Designing a minibinder against a bacterial ribonuclease P protein

An oily side chain gains from being covered, while a charged one pays for losing its water unless it finds a partner. The site considered here, on the protein component of bacterial ribonuclease P, mixes both kinds: isoleucines and prolines lie among lysines and acidic residues, across strands, loops and the end of a helix. The binder is a helical protein of 79 residues. Every structure and outcome below comes from a model's prediction, and none from an experiment.

The target sequence is: MLAKDIKLSRKDNIREIIEKGTEIRSSYFVIKISPSDSDHTKFAVVVSSKISKKAVERNKLRRRIYEIIRLNLNKFSIEPAEKIVILTRSRAISASYKTLENELIKIL

The starting binder sequence is: SEELEILKEKIPYRFELLYMVYKTLDKKGYLTEEEKKEYKEIAKGVAEAKTVEEKKAVLKRIYRLQFILLKKEEAKRAQ

In silico complex, binder last:
């Protein structure tokens, strides 16, 4: 693989991070954070069916958020590494790419 | 610069996250005097840092203390 994998894996117990992680809320996201022993920060993006009933819309938003993260990794100065779950809020489905990008750069 | 503007907006969010875990541990009496001192120095730095380099240094201290406190919270949950 030519680039680092930024996605949390099944072994990372994403549900526990959502339930017990430290939380930040913004207009577009709820961010859940736990500490990590790995050498780099990894992410999971969760888009609830409450956001949109259309799976194609949810998947598009999820892919867009992962793309934003990948393209802006150099702007995230997270050391030591964290496990981060990004839960979208309803406003995220109708937000522009640039709006989501700016918000994630601010938070992460 | 673009980097300065990013830091100006990011620091409040990350300091809020630090505050949340700090407050939780303080209520339970789990903070050492060294951790309390570092938190106060970080808060002063958040208010006073102006240059890119100063803001980067403050952010690095935020991340470090946050990691320490998150690990402590996790360890206390397991007891």
């Amino acid at each position: 693989m030519l680039a680092k994998d930024i996605k949390l894996s099944r072994k990372d117990n994403i549900r526990e991070i959502i339930e017990k992680g430290t939380e930040i809320r913004s207009s577009y996201f709820v961010i859940k954070i736990s500490p990590s022993d790995s050498d780099h920060t990894k992410f999971a993006v969760v888009v609830s069916s409450k956001i949109s009933k259309k799976a194609v819309e949810r998947n598009k938003l999820r892919r867009r958020i992962y793309e934003i993260i990948r393209l802006n990794l150099n702007k995230f100065s997270i050391e030591p590494a964290e496990k981060i779950v990004i839960l979208t809020r309803s406003r995220a489905i109708s937000a522009s790419y640039k709006t989501l990008e700016n918000e994630l750069i601010k938070i992460l | 610069s673009e980097e300065l503007e990013i830091l100006k907006e990011k620091i409040p969010y990350r300091f809020e996250l630090l505050y949340m875990v700090y407050k939780t541990l303080d209520k339970k009496g789990y903070l050492t005097e060294e951790e309390k001192k570092e938190y106060k120095e970080i808060a002063k730095g958040v208010a006073e840092a102006k240059t890119v380099e100063e803001k980067k240094a403050v952010l690095k201290r935020i991340y470090r203390l946050q990691f320490i406190l998150l690990k402590k919270e996790e360890a206390k949950r397991a007891q």

The binder meets the target with its first and third helices. Changes always refer to the binder, and each mutant is compared with the parent sequence, meaning the best design so far.

Is it bad news for predicted binding to change glutamate 2 to histidine, isoleucine 6 to arginine, tyrosine 13 to tryptophan and leucine 70 to lysine? Yes, very bad. In the parent, Glu2 has no lasting contact, Ile6 rests on the target's Ile105, Tyr13 on its Ile24, Lys106 and Ile107, and Leu70 on its Pro35. The mutant cannot be placed reliably. Putting charges against nonpolar partners may be costly, but no single change can be blamed.

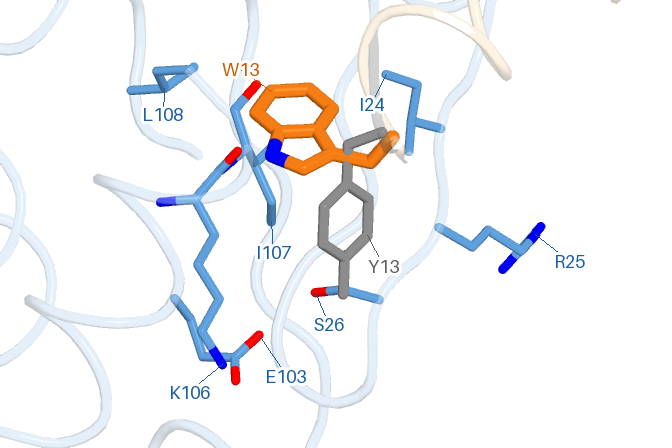
Tyrosine 13 to tryptophan is overlaid on the parent's pose near target Ile24, Lys106 and Ile107, with the old side chain gray, the new one orange and target residues blue. Dashes in these pictures mark polar contacts in a single prediction; a bond that most other predictions lack is treated as absent in the text.

What would you expect from arginine 14 to leucine together with leucine 59 to phenylalanine? Weaker predicted binding, with no dependable pose. Arg14, on the first helix, forms a salt bridge with the target's Glu82 and hydrogen bonds to the backbone of its Ile107 and Leu108. Leucine can do neither. Leu59 has no regular target contact, so position 14 is the likelier cause.

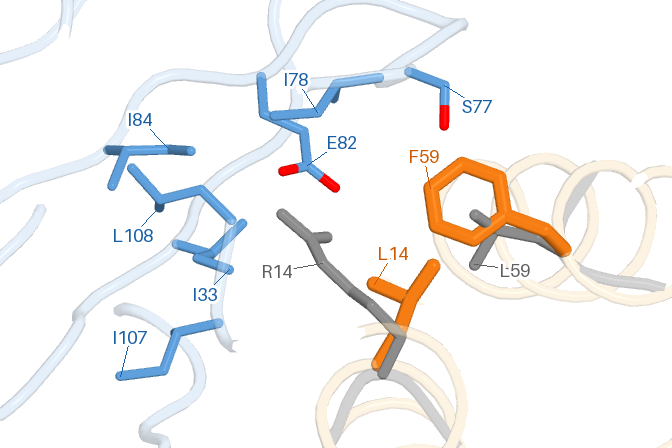
Arginine 14 to leucine and leucine 59 to phenylalanine are overlaid on the parent's pose near target Ser77, Glu82 and Leu108.

In which direction does arginine 77 to leucine shift affinity? Downward, by prediction, and the pose becomes uncertain. Arg77, late in the third helix, lies against the target's Lys20. Removing one of two neighbouring positive charges might seem helpful, so the contacts do not explain this result.

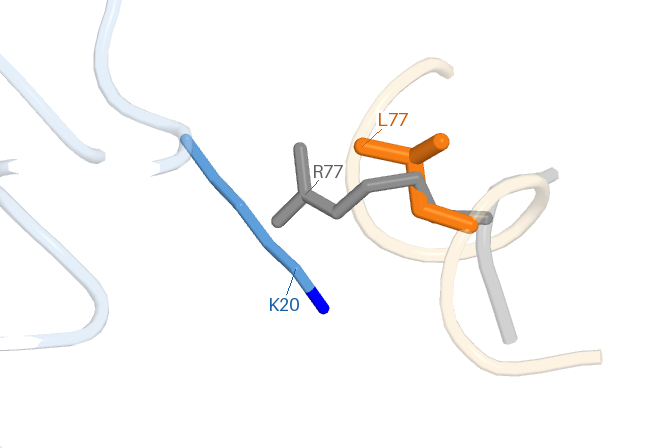
Arginine 77 to leucine is shown with target Lys20.

Good or bad for binding: tyrosine 13 to glutamate with methionine 20 to threonine? Very bad in the model, which finds no convincing complex. Met20 only grazes the target's Thr22, whereas Tyr13 covers its Ile24 and Ile107. Trading that ring for a carboxylate beside oily side chains is the more plausible source of trouble.

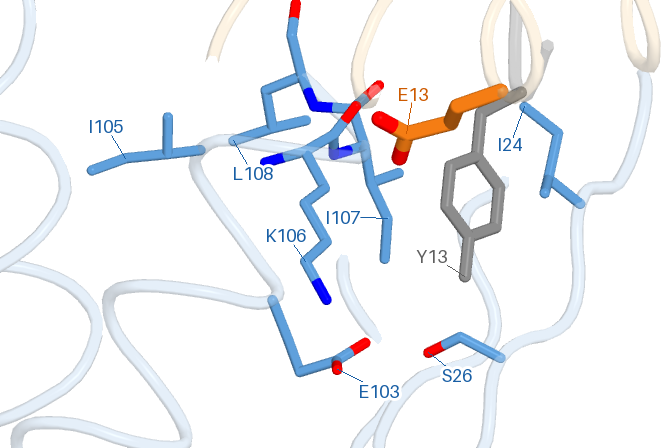
Tyrosine 13 to glutamate is overlaid on the parent's pose near target Ile24, Lys106 and Ile107.

Do methionine 20 to glutamine and arginine 64 to lysine improve the fit to the target? Yes, predicted binding improves, and this mutant becomes the parent sequence. Gln20 brushes the target's Glu23 as well as Thr22, and Lys64 skims its Glu79 and Pro80 just as arginine did. Such faint contacts do not account for the gain.

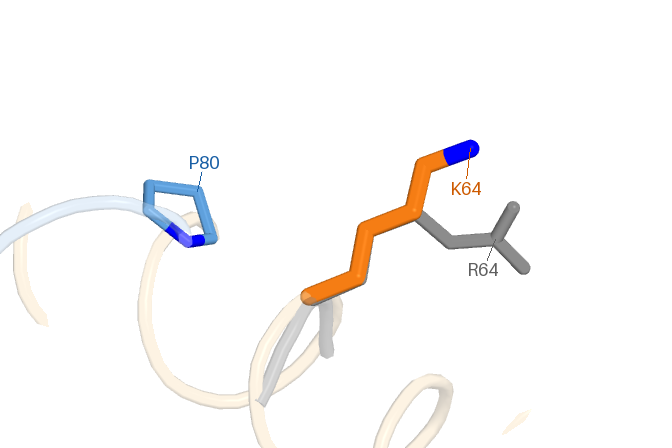
Arginine 64 to lysine is shown with target Pro80.

How does leucine 17 to phenylalanine affect complex formation? It is predicted to favour it strongly, and the change is kept. Leu17, on the first helix, sits against the target's Thr22, Ile24 and Ile33. Phenylalanine keeps these partners and reaches Glu23, suggesting that a flat ring covers this largely nonpolar patch more fully. The binder's Tyr13 now also meets target Ser26, Gln20 settles on Thr22 and Lys10 hydrogen bonds to the Ile105 backbone, while Arg77 stops leaning on Lys20.

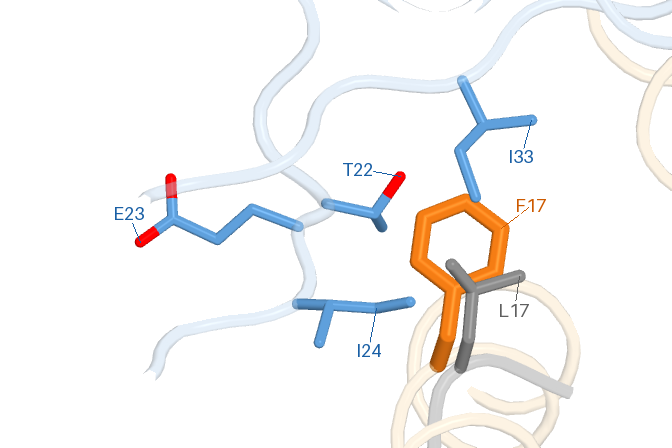
Leucine 17 to phenylalanine is shown with target Thr22, Glu23, Ile24 and Ile33.

Is arginine 14 to tyrosine bad news for the binder? Yes, predicted binding falls sharply and no pose can be trusted. In this parent, Arg14 lies along the target's Ile24, pairs with Glu82 and hydrogen bonds to the Leu108 backbone. Tyrosine offers bulk and a hydroxyl, but no positive charge for the glutamate.

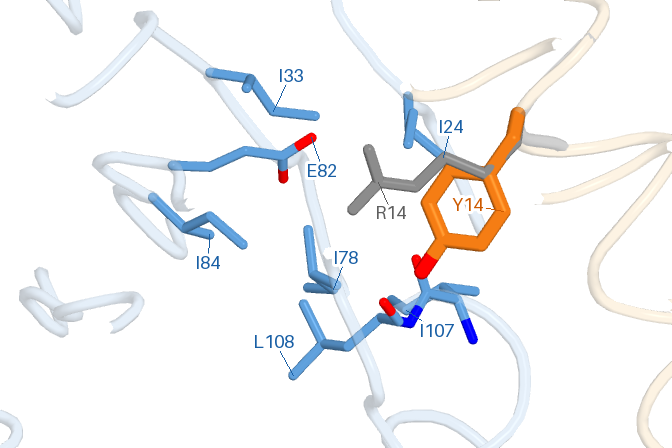
Arginine 14 to tyrosine is overlaid on the parent's pose near target Ile24, Glu82 and Leu108.

What should glutamine 20 to methionine plus phenylalanine 67 to histidine do to binding strength? Next to nothing, the model says, so the parent stays. Met20 touches the target's Thr22 as glutamine did, and His67, on the third helix, takes over the contacts with its Pro35 and Pro80. Both positions seem tolerant, unless the two effects cancel.

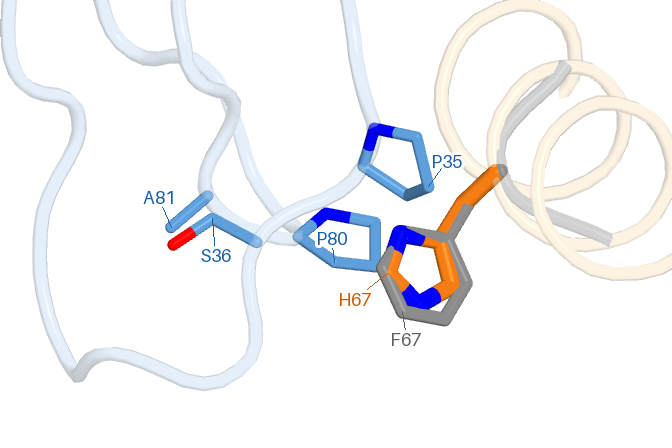
Phenylalanine 67 to histidine is shown with target Pro35 and Pro80.

Which way does arginine 14 to methionine move affinity? Steeply downward in the prediction, leaving no reliable pose. Methionine is long and flexible enough to mimic arginine's stem against the target's Ile24, but lacks the tip that engages Glu82 and the Leu108 backbone. Taken with leucine and tyrosine, this suggests that the charged, hydrogen-bonding end is what matters.

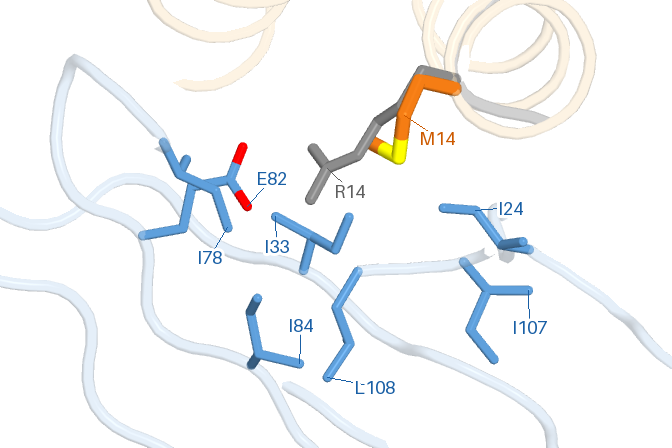
Arginine 14 to methionine is overlaid on the parent's pose near target Ile24, Glu82 and Leu108.

Good or bad: lysine 10 to methionine, valine 21 to alanine, glutamine 66 to alanine and glutamate 74 to glutamine? Very bad for predicted binding, with the placement left in doubt. Lys10 hydrogen bonds to the backbone of the target's Lys75 and Ile105, Val21 touches its Thr22, Gln66 hydrogen bonds to its Glu82, and Glu74 meets its Pro35. The side chains of Met10 and Ala66 cannot donate hydrogen bonds, which may explain part of the loss.

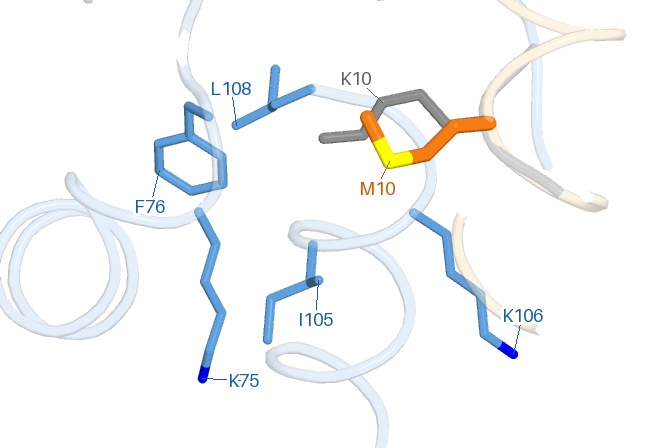
Lysine 10 to methionine is overlaid on the parent's pose near target Lys75, Ile105 and Leu108.

Is the interface improved by phenylalanine 17 to methionine, lysine 64 to glutamate, phenylalanine 67 to leucine and glutamate 73 to phenylalanine? No, modelled binding is much worse and the pose is unresolved. The mutant gives up the rings against the target's Ile24 and Pro35, brings an acid near its Glu79, and puts a ring where Glu73 grazed Lys20. Losing Phe17 is a natural suspect, though its effect is not isolated.

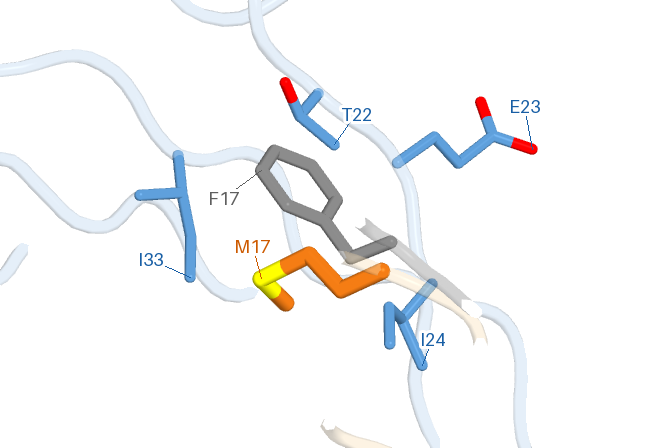
Phenylalanine 17 to methionine is shown with target Thr22, Glu23, Ile24 and Ile33.

What happens to complex formation with tyrosine 63 to leucine, phenylalanine 67 to leucine, glutamate 73 to arginine and glutamate 74 to aspartate? It is predicted to be disfavoured. Along the third helix, position 63 moves from the target's Ile78 to Ser77, while Leu67 keeps both prolines. Asp74 gains a salt bridge with target Lys20, and Arg73 hydrogen bonds to Thr22 but brings its positive charge close to that same lysine. The binder's Lys71 loses its salt bridge to Asp37. New polar contacts evidently do not guarantee a better design.

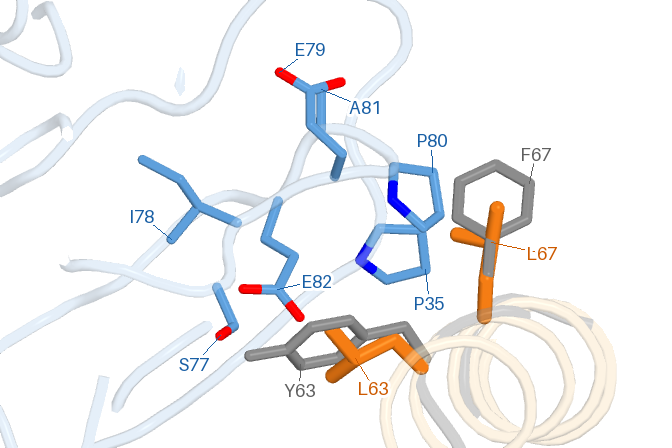
Tyrosine 63 to leucine and phenylalanine 67 to leucine are shown with target Pro35, Ser77, Ile78 and Pro80.

Is phenylalanine 17 to tryptophan bad news? Yes, predicted binding drops a long way. The larger ring keeps the target's Ile24 and Ile33 but leaves Thr22 and Glu23 for Ile31 and Leu108. The binder's Tyr13 loses Ile24, and Lys10 loses its hold on Ile105 and Lys106. Tryptophan appears too big to sit here without disturbing its neighbours.

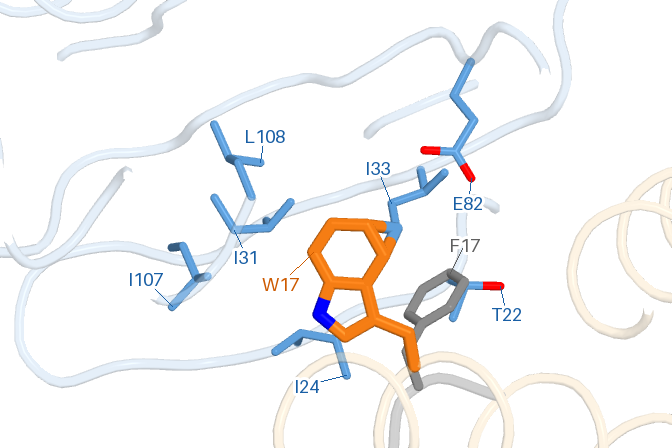
Phenylalanine 17 to tryptophan is shown with target Ile24, Ile31, Ile33 and Leu108.

What would you expect of glutamate 9 to alanine, tyrosine 13 to phenylalanine, tyrosine 63 to leucine and phenylalanine 67 to methionine? Roughly unchanged predicted binding, so the parent is retained. Ala9 gives up a salt bridge with the target's Lys106, Phe13 keeps tyrosine's partners, and Met67 adds Glu82 to the prolines. Leu63 again shifts to Ser77 and the Lys71 salt bridge again disappears, so those events alone probably do not explain the earlier loss. At position 13, the hydroxyl looks dispensable.

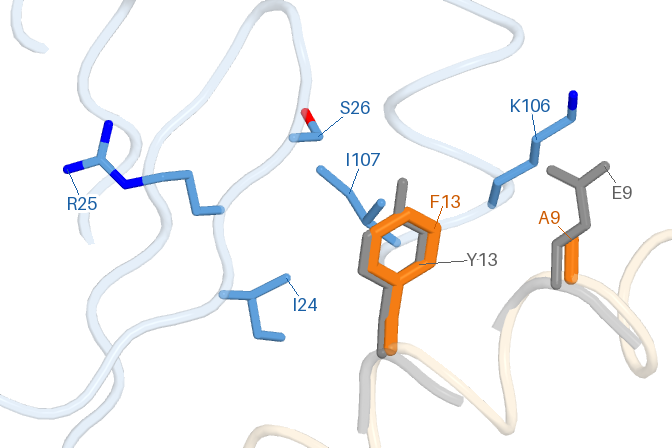
Tyrosine 13 to phenylalanine and glutamate 9 to alanine are shown with target Ile24, Ser26, Lys106 and Ile107.

In which direction do leucine 4 to glutamate, proline 12 to arginine, tyrosine 63 to phenylalanine and glutamate 73 to glutamine shift affinity? Upward, by prediction, and all four pass into the parent sequence. Phe63 touches the target's Ser77 as well as Ile78, and Gln73 hydrogen bonds to Lys20. The binder's Lys10 gains hydrogen bonds to Ser77 and Lys106, Arg14 switches from the Leu108 backbone to that of Ile107, and Glu9 loses its salt bridge. Positions 4 and 12 make no lasting target contact, though removing a proline may steady the first helix. The credit cannot be divided.

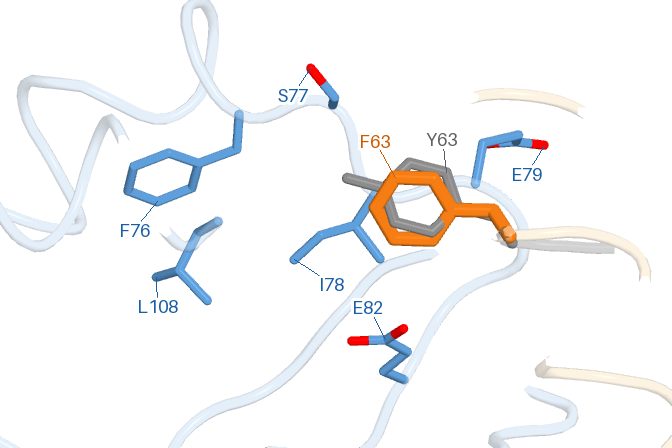
Tyrosine 63 to phenylalanine is shown with target Ser77 and Ile78.

Good or bad: isoleucine 6 to glutamine, lysine 10 to glutamate, leucine 70 to phenylalanine and arginine 77 to phenylalanine? Very bad for computed binding, and no credible pose emerges. Glutamate cannot donate lysine's hydrogen bonds to the target's Ser77 and Lys75 backbone. Meanwhile, Ile105 loses its oily partner, and rings replace the side chains beside Pro35 and Lys20. The charge reversal may well contribute, but it is not tested alone.

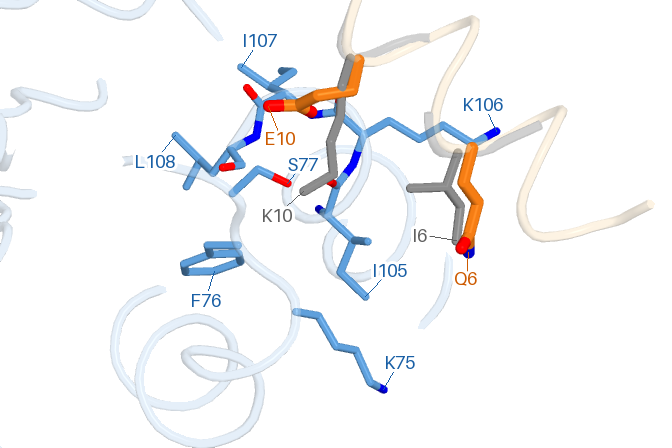
Lysine 10 to glutamate and isoleucine 6 to glutamine are overlaid on the parent's pose near target Lys75, Ser77 and Ile105.

Do leucine 70 to tyrosine and lysine 71 to isoleucine make the surfaces more complementary? No, predicted binding worsens greatly. Tyr70 extends from the target's Pro35 to Ser34 and Ile33, hydrogen bonding to the latter's backbone, while Ile71 keeps Pro35 but cannot pair with Asp37. The binder's Gln20 and Gln73 lose their hydrogen bonds to Glu23 and Lys20. Since an earlier mutant loses the Asp37 bridge at no net cost, crowding by tyrosine may play a part.

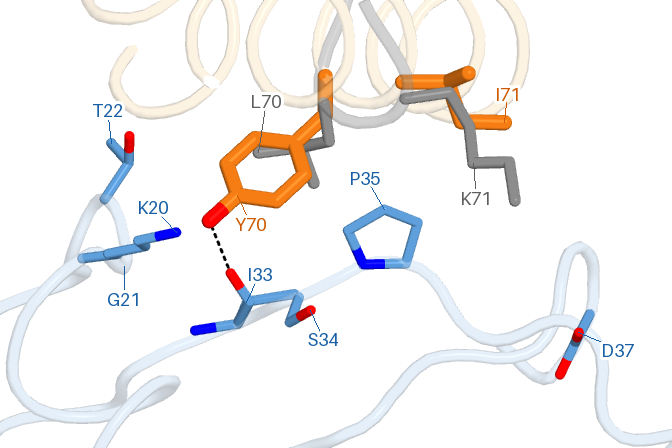
Leucine 70 to tyrosine and lysine 71 to isoleucine are shown with target Ile33, Ser34, Pro35 and Asp37.

The best design overall carries Glu4, Arg12, Phe17, Gln20, Phe63, Lys64 and Gln73. It is predicted to bind far better than the start, with a confidently modelled interface.

Its sequence is: SEEEEILKEKIRYRFEFLYQVYKTLDKKGYLTEEEKKEYKEIAKGVAEAKTVEEKKAVLKRIFKLQFILLKKQEAKRAQ

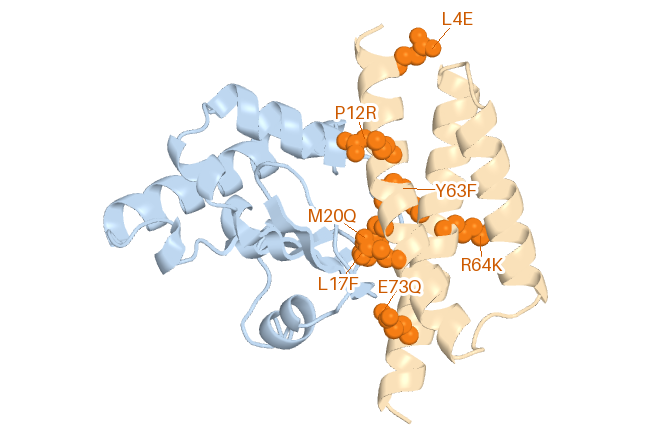
The final complex is shown with the target pale blue, the binder pale orange and the side chains that differ from the start as orange spheres.

The predictions favour an interface anchored by the binder's first helix. The clearest preferences are arginine at 14, facing the target's Glu82 and the backbone at its chain end, and phenylalanine at 17, over its Ile24 and Ile33, where leucine does less well and tryptophan seems too large. Evidence from combined changes also supports an oily residue at 6, lysine at 10, and tyrosine or phenylalanine at 13.

On the third helix, the predictions favour phenylalanine at 63 and glutamine at 73, at least as part of a group, and allow some variety at 67 against the target's prolines. Leu70, Lys71 and Arg77 are best left in place. The main things to avoid are uncharged replacements for Arg14, removing the hydrogen-bond donor at 10, placing charges against the target's isoleucines, and adding bulk that displaces neighbouring contacts.